Researcher: An arginine stands out from a helix of the target, between hydrophobic side chains and near an exposed strand. The target is the serine/threonine-protein kinase RsbW from Actinomycetota, or possibly one domain of it.

Its sequence is MTAQPSGADAPTTVSIAAGPLVGPILRRVVGMLAARADLPLDRLDDAVLVADLIAARAPAHVLHGTVDVAFEPGPRTLSLRVGPLRPGGGDALVVDAAVPGVGNVIEQLADELRVAPEGEREFLLVRLEYANAAN

The starting design, a 70-residue minibinder, is SEEYENLPEVTIKHPGMPPPVRLFYLWKDDDEISDIVRSALDSDEAEEAAERAKKVIAEKYGIRMIAEEV

This is the structural model for those sequences.
């Protein structure tokens, strides 16, 4: 079953010139989304850490000098679509996020992580699943 | 001025949240910025307040906030 987003369900999108402001802005956007969605604190922290890693690494791999992220909240999920990236940039972004002695933090935090090619561009897709006040 | 127009742009679109409300929540931890918008949220001055807040954001953080309705 495939559902198409409508205008009321359109994702939150951010477009930022590659540079030192990407992190601070993405954190503010995650905070705004958390305030609306009542994200559990541990998943909020995870989302912030993923956003920080993307902010630190994505600028080297973006196609056009801007970091573009689409956030799509859903039932018990938050999805990030990062790009457009240069060909190979999604894999490289993930490799760049690896921490010696710890491993790949994005892979450890994400419930789904994949690279989606789209013509001569590609996107990194990250999905975080969480239980809202289920407990 | 051209100084403002040369600042890095930040575009944020968020469905169902008008731009003045979006700025309030994004900058809620900065009293100077959020106070400009908070006092005007329920008035016909909200869009003008949002524009003033964007100028303060540009002066303080060096960015041009583009907050569009989806």
């Amino acid at each position: 079953m495939t559902a198409q987003p409508s205008g009321a369900d359109a994702p939150t999108t951010v477009s930022i010139a590659a540079g030192p402001l990407v992190g601070p802005i993405l954190r503010r956007v995650v905070g705004m989304l958390a305030a609306r969605a009542d994200l559990p604190l541990d998943r909020l922290d995870d989302a912030v850490l993923v956003a920080d890693l993307i902010a630190a690494r994505a600028p080297a791999h973006v196609l056009h000098g801007t970091v573009d992220v689409a956030f799509e909240p859903g039932p018990r999920t938050l999805s990030l679509r990062v790009g457009p990236l240069r060909p190979g940039g999604g894999d490289a972004l993930v490799v760049d996020a690896a921490v010696p002695g710890v491993g790949n933090v994005i892979e450890q935090l994400a419930d789904e992580l994949r690279v989606a090619p789209e013509g001569e561009r590609e996107f990194l897709l990250v999905r975080l699943e969480y239980a809202n006040a289920a407990n | 001025s051209e100084e403002y127009e040369n600042l890095p742009e930040v575009t944020i679109k968020h469905p169902g949240m008008p731009p003045p409300v979006r700025l309030f929540y994004l900058w809620k931890d900065d009293d100077e910025i959020s106070d400009i918008v908070r006092s005007a949220l329920d008035s016909d001055e909200a869009e003008e307040a949002a524009e003033r807040a964007k100028k303060v954001i540009a002066e303080k953080y060096g960015i041009r906030m583009i907050a569009e309705e989806v």

How do they meet?

Modeller: Every structure and outcome here is a computed prediction, untested by experiment. The arginine is the target's Arg28. It forms a salt bridge with binder Asp29, while binder Leu26 and Trp27 rest against it. The binder's first strand pairs with the target's strand through backbone hydrogen bonds at target Thr13 and Ser15. The starting design is our initial baseline.

Researcher: Classify the candidate with binder Glu9 to Ile: affinity-enhancing, affinity-reducing or neutral?

Modeller: Predicted to be strongly affinity-reducing. Glu9, in the first strand, only grazes target Ser15, Ile16 and Ala17, yet with isoleucine the binder has no reliable placement. Such light contacts do not explain the loss.

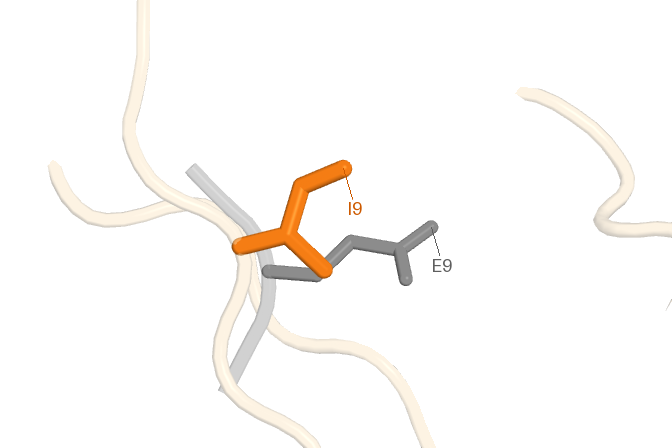
Binder Glu9 to Ile, with no target residue near enough to draw; close-ups show the old side chain in gray, the new one in orange and target residues in blue. Throughout, dashed lines are the polar contacts of just the one model drawn; the description keeps to bonds found in a majority of the models.

Researcher: Suppose binder Val10 to Gly and Trp27 to Phe are both present. Is this a poorer binder?

Modeller: Yes, a much poorer one in the prediction. Val10 in the strand lies against target Ile16 and Ile25, and Trp27 in the first helix covers Ile25 and Arg28. The candidate's position is uncertain. Glycine removes a hydrophobic side chain and loosens strands, while phenylalanine offers a smaller ring, so either could contribute.

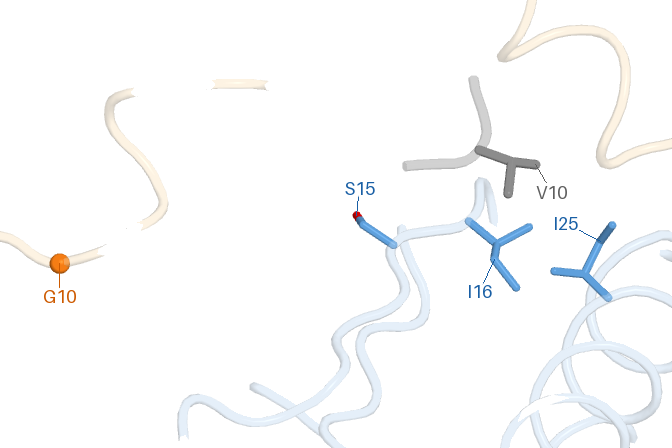
Binder Val10 to Gly, overlaid on the earlier design's pose, with target Ser15, Ile16 and Ile25.

Researcher: True or false: binder Glu9 to Asp with Asp29 to Phe makes a weaker binder.

Modeller: True, it is predicted to be far weaker, with no dependable docking. Aspartate keeps the charge at position 9 but shortens the side chain. Phenylalanine at loop position 29 cannot form the salt bridge to target Arg28. That is a plausible cause, though the two effects cannot be separated.

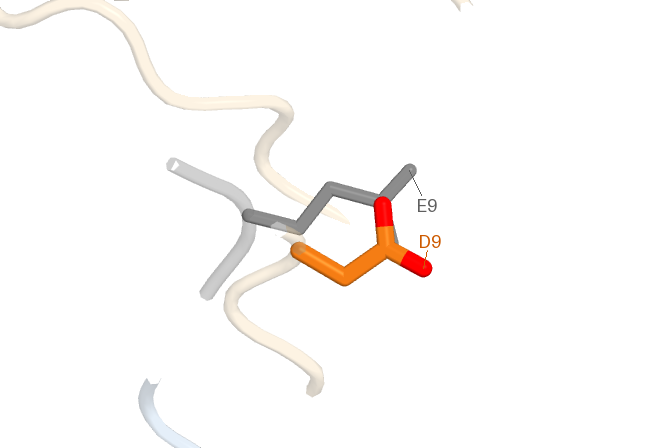
Binder Glu9 to Asp, with no target residue close enough to show.

Researcher: Could binder Pro15 to Lys weaken the interaction?

Modeller: Unlikely; predicted binding stays similar. Lysine, at the end of the first strand, touches target Ala10 as proline does. Binder Tyr25 gains contact with target Ala35 and Arg36, while binder His14 loses its hydrogen bond to target Thr12. These shifts may offset each other, and the baseline is unchanged.

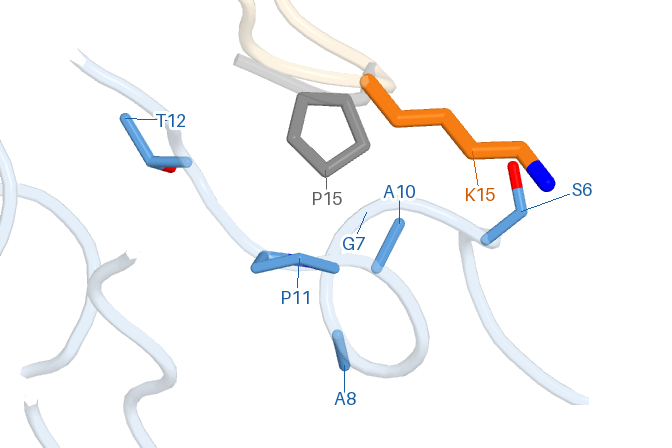
Binder Pro15 to Lys, near target Ala10, Pro11 and Thr12.

Researcher: In which direction does binder Glu9 to Met push binding?

Modeller: Sharply downward in the prediction. The glancing contacts with the target's strand give way to an unresolved placement. Flexible methionine fares like branched isoleucine, which suggests that a hydrophobic side chain is unwelcome here, though the contacts do not show why.

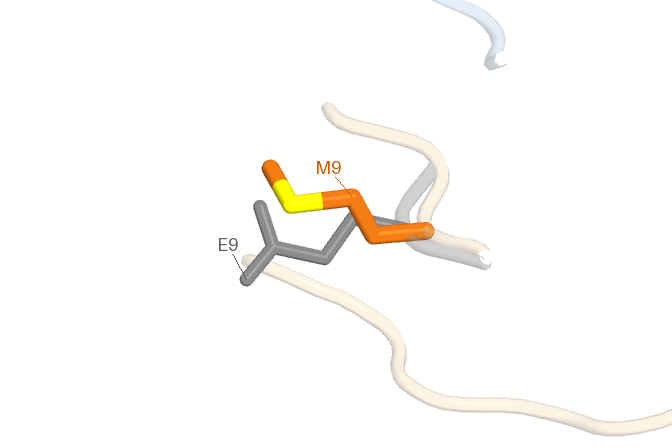
Binder Glu9 to Met, with no target residue within drawing range.

Researcher: Verdict on binder Trp27 to Tyr?

Modeller: Predicted to be beneficial, and it becomes the baseline. Tyrosine gives up tryptophan's contact with target Ile25 but stays against Arg28, where an aromatic ring suits the flat, charged end of arginine. Binder Tyr61 gains a hydrogen bond to Arg28, and binder Tyr25 reaches target Ala35 and Arg36. The smaller ring may let its neighbours settle more closely.

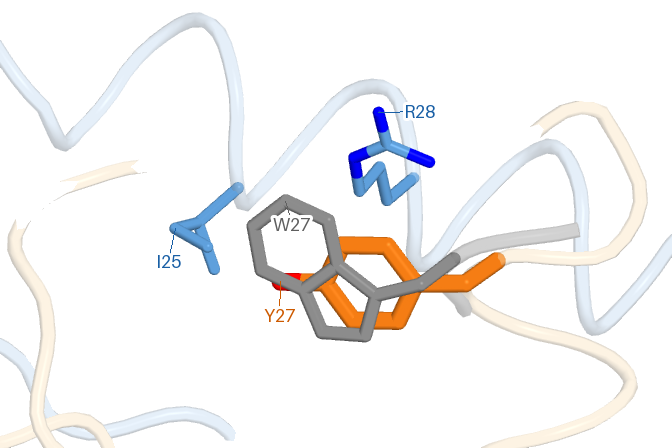
Binder Trp27 to Tyr, beside target Ile25 and Arg28.

Researcher: How do you classify binder Met17 to His?

Modeller: As strongly affinity-reducing, by prediction. Met17, in the loop after the strand, lies against target Met32 and Arg36. Histidine keeps Arg36 but loses Met32. A polar, rigid ring probably cannot replace a pliable hydrophobic chain on that surface.

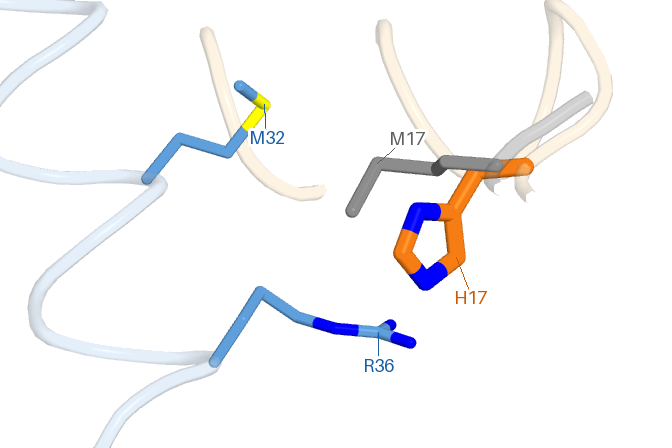
Binder Met17 to His, with target Met32 and Arg36.

Researcher: Suppose the candidate carries binder Lys13 to His. Does it bind more poorly?

Modeller: Yes, it is expected to bind far more poorly. Lys13 makes a backbone hydrogen bond to target Thr13, and with histidine no convincing complex emerges. Histidine can make the same backbone bond in principle, so that contact alone does not explain the result.

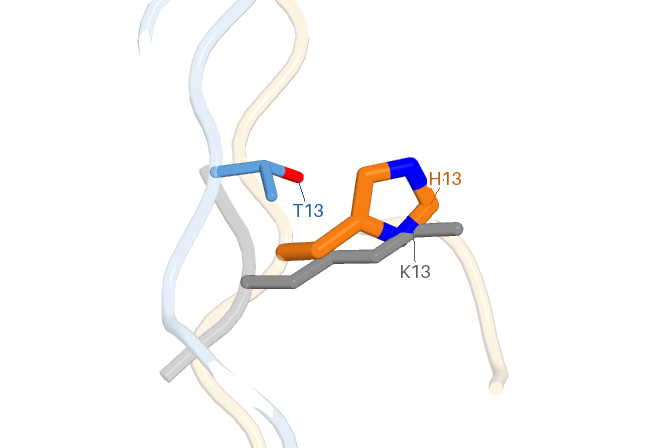
Binder Lys13 to His, opposite target Thr13.

Researcher: True or false: binder Tyr61 to Arg weakens binding.

Modeller: True, and the predicted loss is large. Tyr61, in the third helix, hydrogen-bonds to target Arg28 in this baseline, whereas the candidate has no trustworthy placement. Replacing that partner with another positive charge may repel the target's arginine.

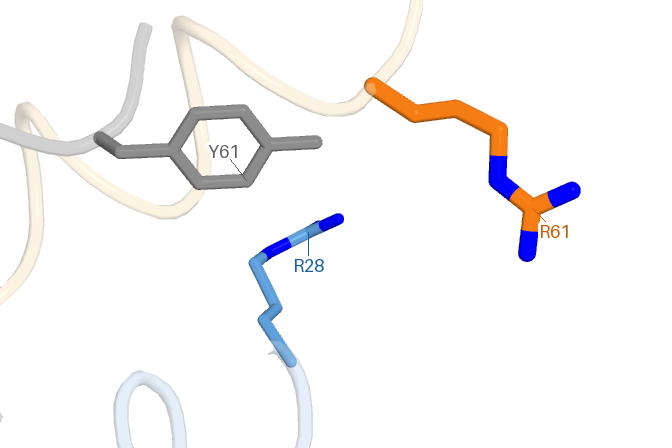
Binder Tyr61 to Arg, overlaid on the earlier design's pose, with target Arg28.

Researcher: Could binder Pro15 to Val weaken the interaction?

Modeller: Yes, the prediction is that it weakens greatly. Proline touches target Ala10, while the valine candidate cannot be positioned with confidence. Lysine is tolerated here in the starting design, so proline itself seems dispensable. Valine's branching next to the backbone may fit this strand end badly.

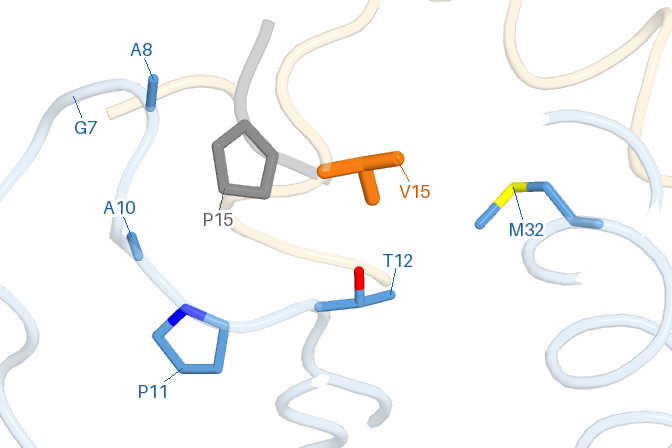
Binder Pro15 to Val, overlaid on the earlier design's pose, with target Ala10, Pro11, Thr12 and Met32 among the residues drawn.

Researcher: Which way does binder Val10 to Gln move binding?

Modeller: Steeply downward, as modelled. Valine sits against target Ile16 and Ile25, and with glutamine the docking is uncertain. A polar amide is probably a poor match for those isoleucines. This also fits the earlier candidate containing glycine here.

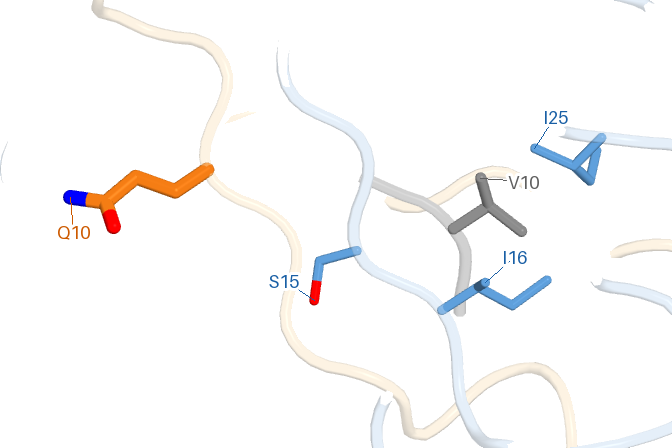
Binder Val10 to Gln, overlaid on the earlier design's pose, with target Ser15, Ile16 and Ile25.

Researcher: Verdict on binder Pro15 to Lys together with Arg22 to Gln?

Modeller: Beneficial in the prediction, so both enter the baseline. Position 15 trades its contact with target Ala10 for one with Pro11, including a backbone hydrogen bond. Unlike proline, lysine has a backbone NH to donate, which may extend the strand pairing. Position 22, in the first helix, just brushes target Met32 before and after. Lys15 alone is neutral in the starting design, but this baseline also has Tyr27, so neither substitution can take sole credit.

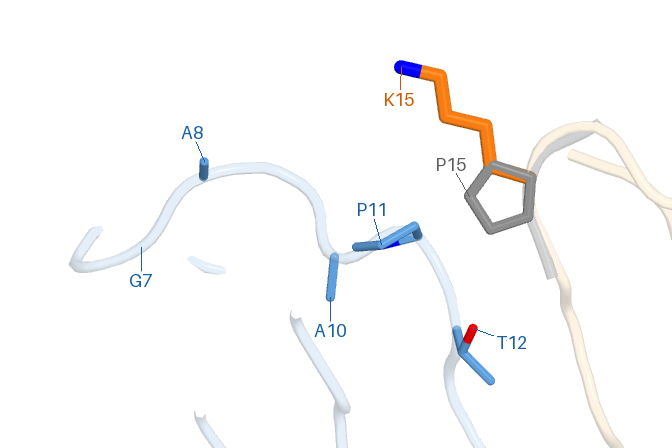
Binder Pro15 to Lys, alongside target Ala10, Pro11 and Thr12.

Researcher: Is binder Lys55 to Glu affinity-enhancing, affinity-reducing or neutral?

Modeller: Predicted to be neutral. Neither side chain at this third-helix position keeps a steady contact with the target, which probably explains why reversing the charge matters so little. The baseline keeps Lys55.

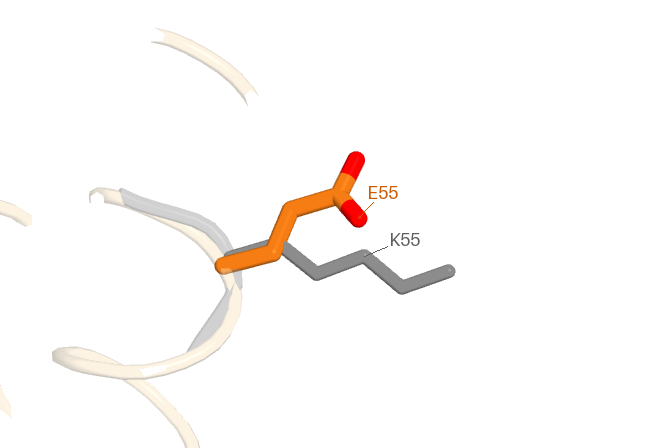
Binder Lys55 to Glu, with no target residue near enough to appear.

Researcher: Suppose binder Tyr27 to Arg and Tyr61 to His are present. Is the binder poorer?

Modeller: Yes, predicted to be much poorer, without a credible bound arrangement. In this baseline Tyr27 rests on target Arg28 and Tyr61 only skims it. The candidate replaces both tyrosines and puts a positive charge beside that arginine. Repulsion is plausible, but histidine may also contribute.

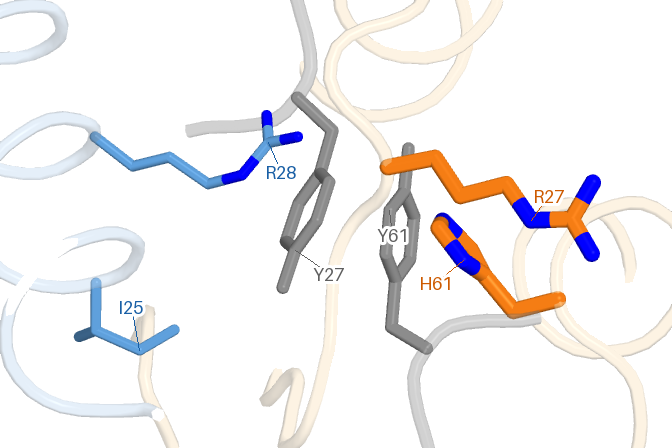
Binder Tyr27 to Arg and Tyr61 to His, overlaid on the earlier design's pose, with target Ile25 and Arg28.

Researcher: True or false: binder Lys13 to Arg with Tyr27 to Trp makes a weaker binder.

Modeller: False; its predicted binding barely shifts. Arg13 preserves the backbone bond to target Thr13, and Trp27 keeps contact with Arg28 while regaining Ile25. Binder Glu9 also gains a backbone hydrogen bond to target Ala17. Tyrosine's earlier advantage may depend on context or be balanced by the second substitution. Neither is carried forward.

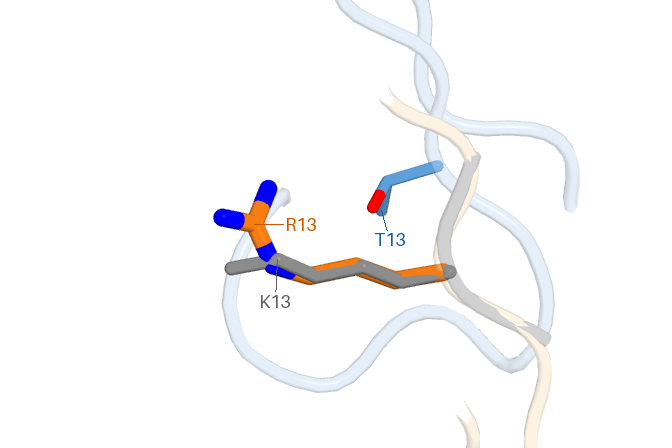
Binder Lys13 to Arg, opposite target Thr13.

Researcher: Could binder His14 to Ser weaken the interaction?

Modeller: Unlikely; it is predicted to strengthen it, and it joins the baseline. Both residues, in the first strand, touch target Thr12 and hydrogen-bond to it. Serine may do that job with less crowding, though the unchanged contacts do not establish a reason.

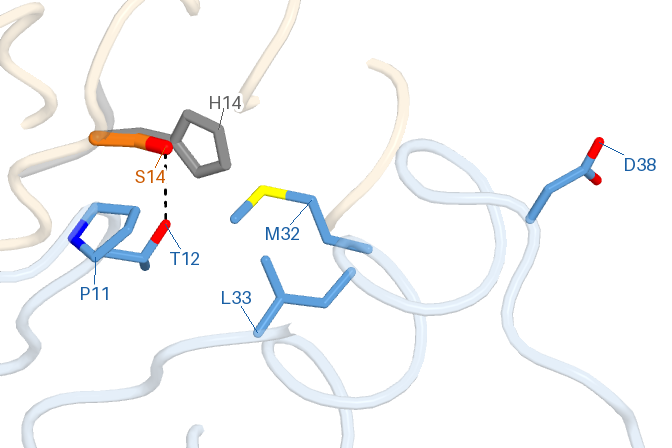
Binder His14 to Ser, with target Pro11, Thr12, Met32, Leu33 and Asp38.

Researcher: Which design is best overall?

Modeller: That last candidate, which combines Trp27 to Tyr, Pro15 to Lys, Arg22 to Gln and His14 to Ser. It is predicted to bind far better than the start, with a confidently modelled interface.

Its sequence is SEEYENLPEVTIKSKGMPPPVQLFYLYKDDDEISDIVRSALDSDEAEEAAERAKKVIAEKYGIRMIAEEV

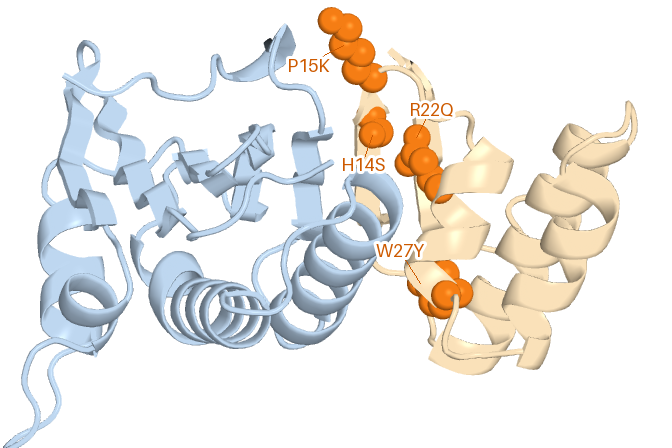
The whole final complex, with the target pale blue, the binder pale orange and side chains that differ from the start as orange spheres.

Researcher: What does this target want from a binder?

Modeller: The predictions favor a paired strand, with binder Thr11, Lys13 and Lys15 bonding to the backbone of target Ser15, Thr13 and Pro11. Lysine or arginine appears to suit position 13, and a small hydrogen-bonding side chain suits position 14.

They also favor hydrophobic cover. Binder Val10 meets target Ile16 and Ile25, Ile12 meets Val14, and Pro8 and Ile63 meet Leu21. Binder Met17, Tyr25 and Leu26 gather around target Met32, which Gln22 also touches. Around target Arg28, the preferred arrangement is an aromatic ring at binder position 27, the Asp29 salt bridge, a backbone hydrogen bond from Leu26 and Tyr61 nearby.

The predictions argue against added positive charge beside target Arg28 and, in the binder, against polar replacements for Val10 or Met17, histidine at 13, valine at 15 and hydrophobic replacements for Glu9, however light its contacts look.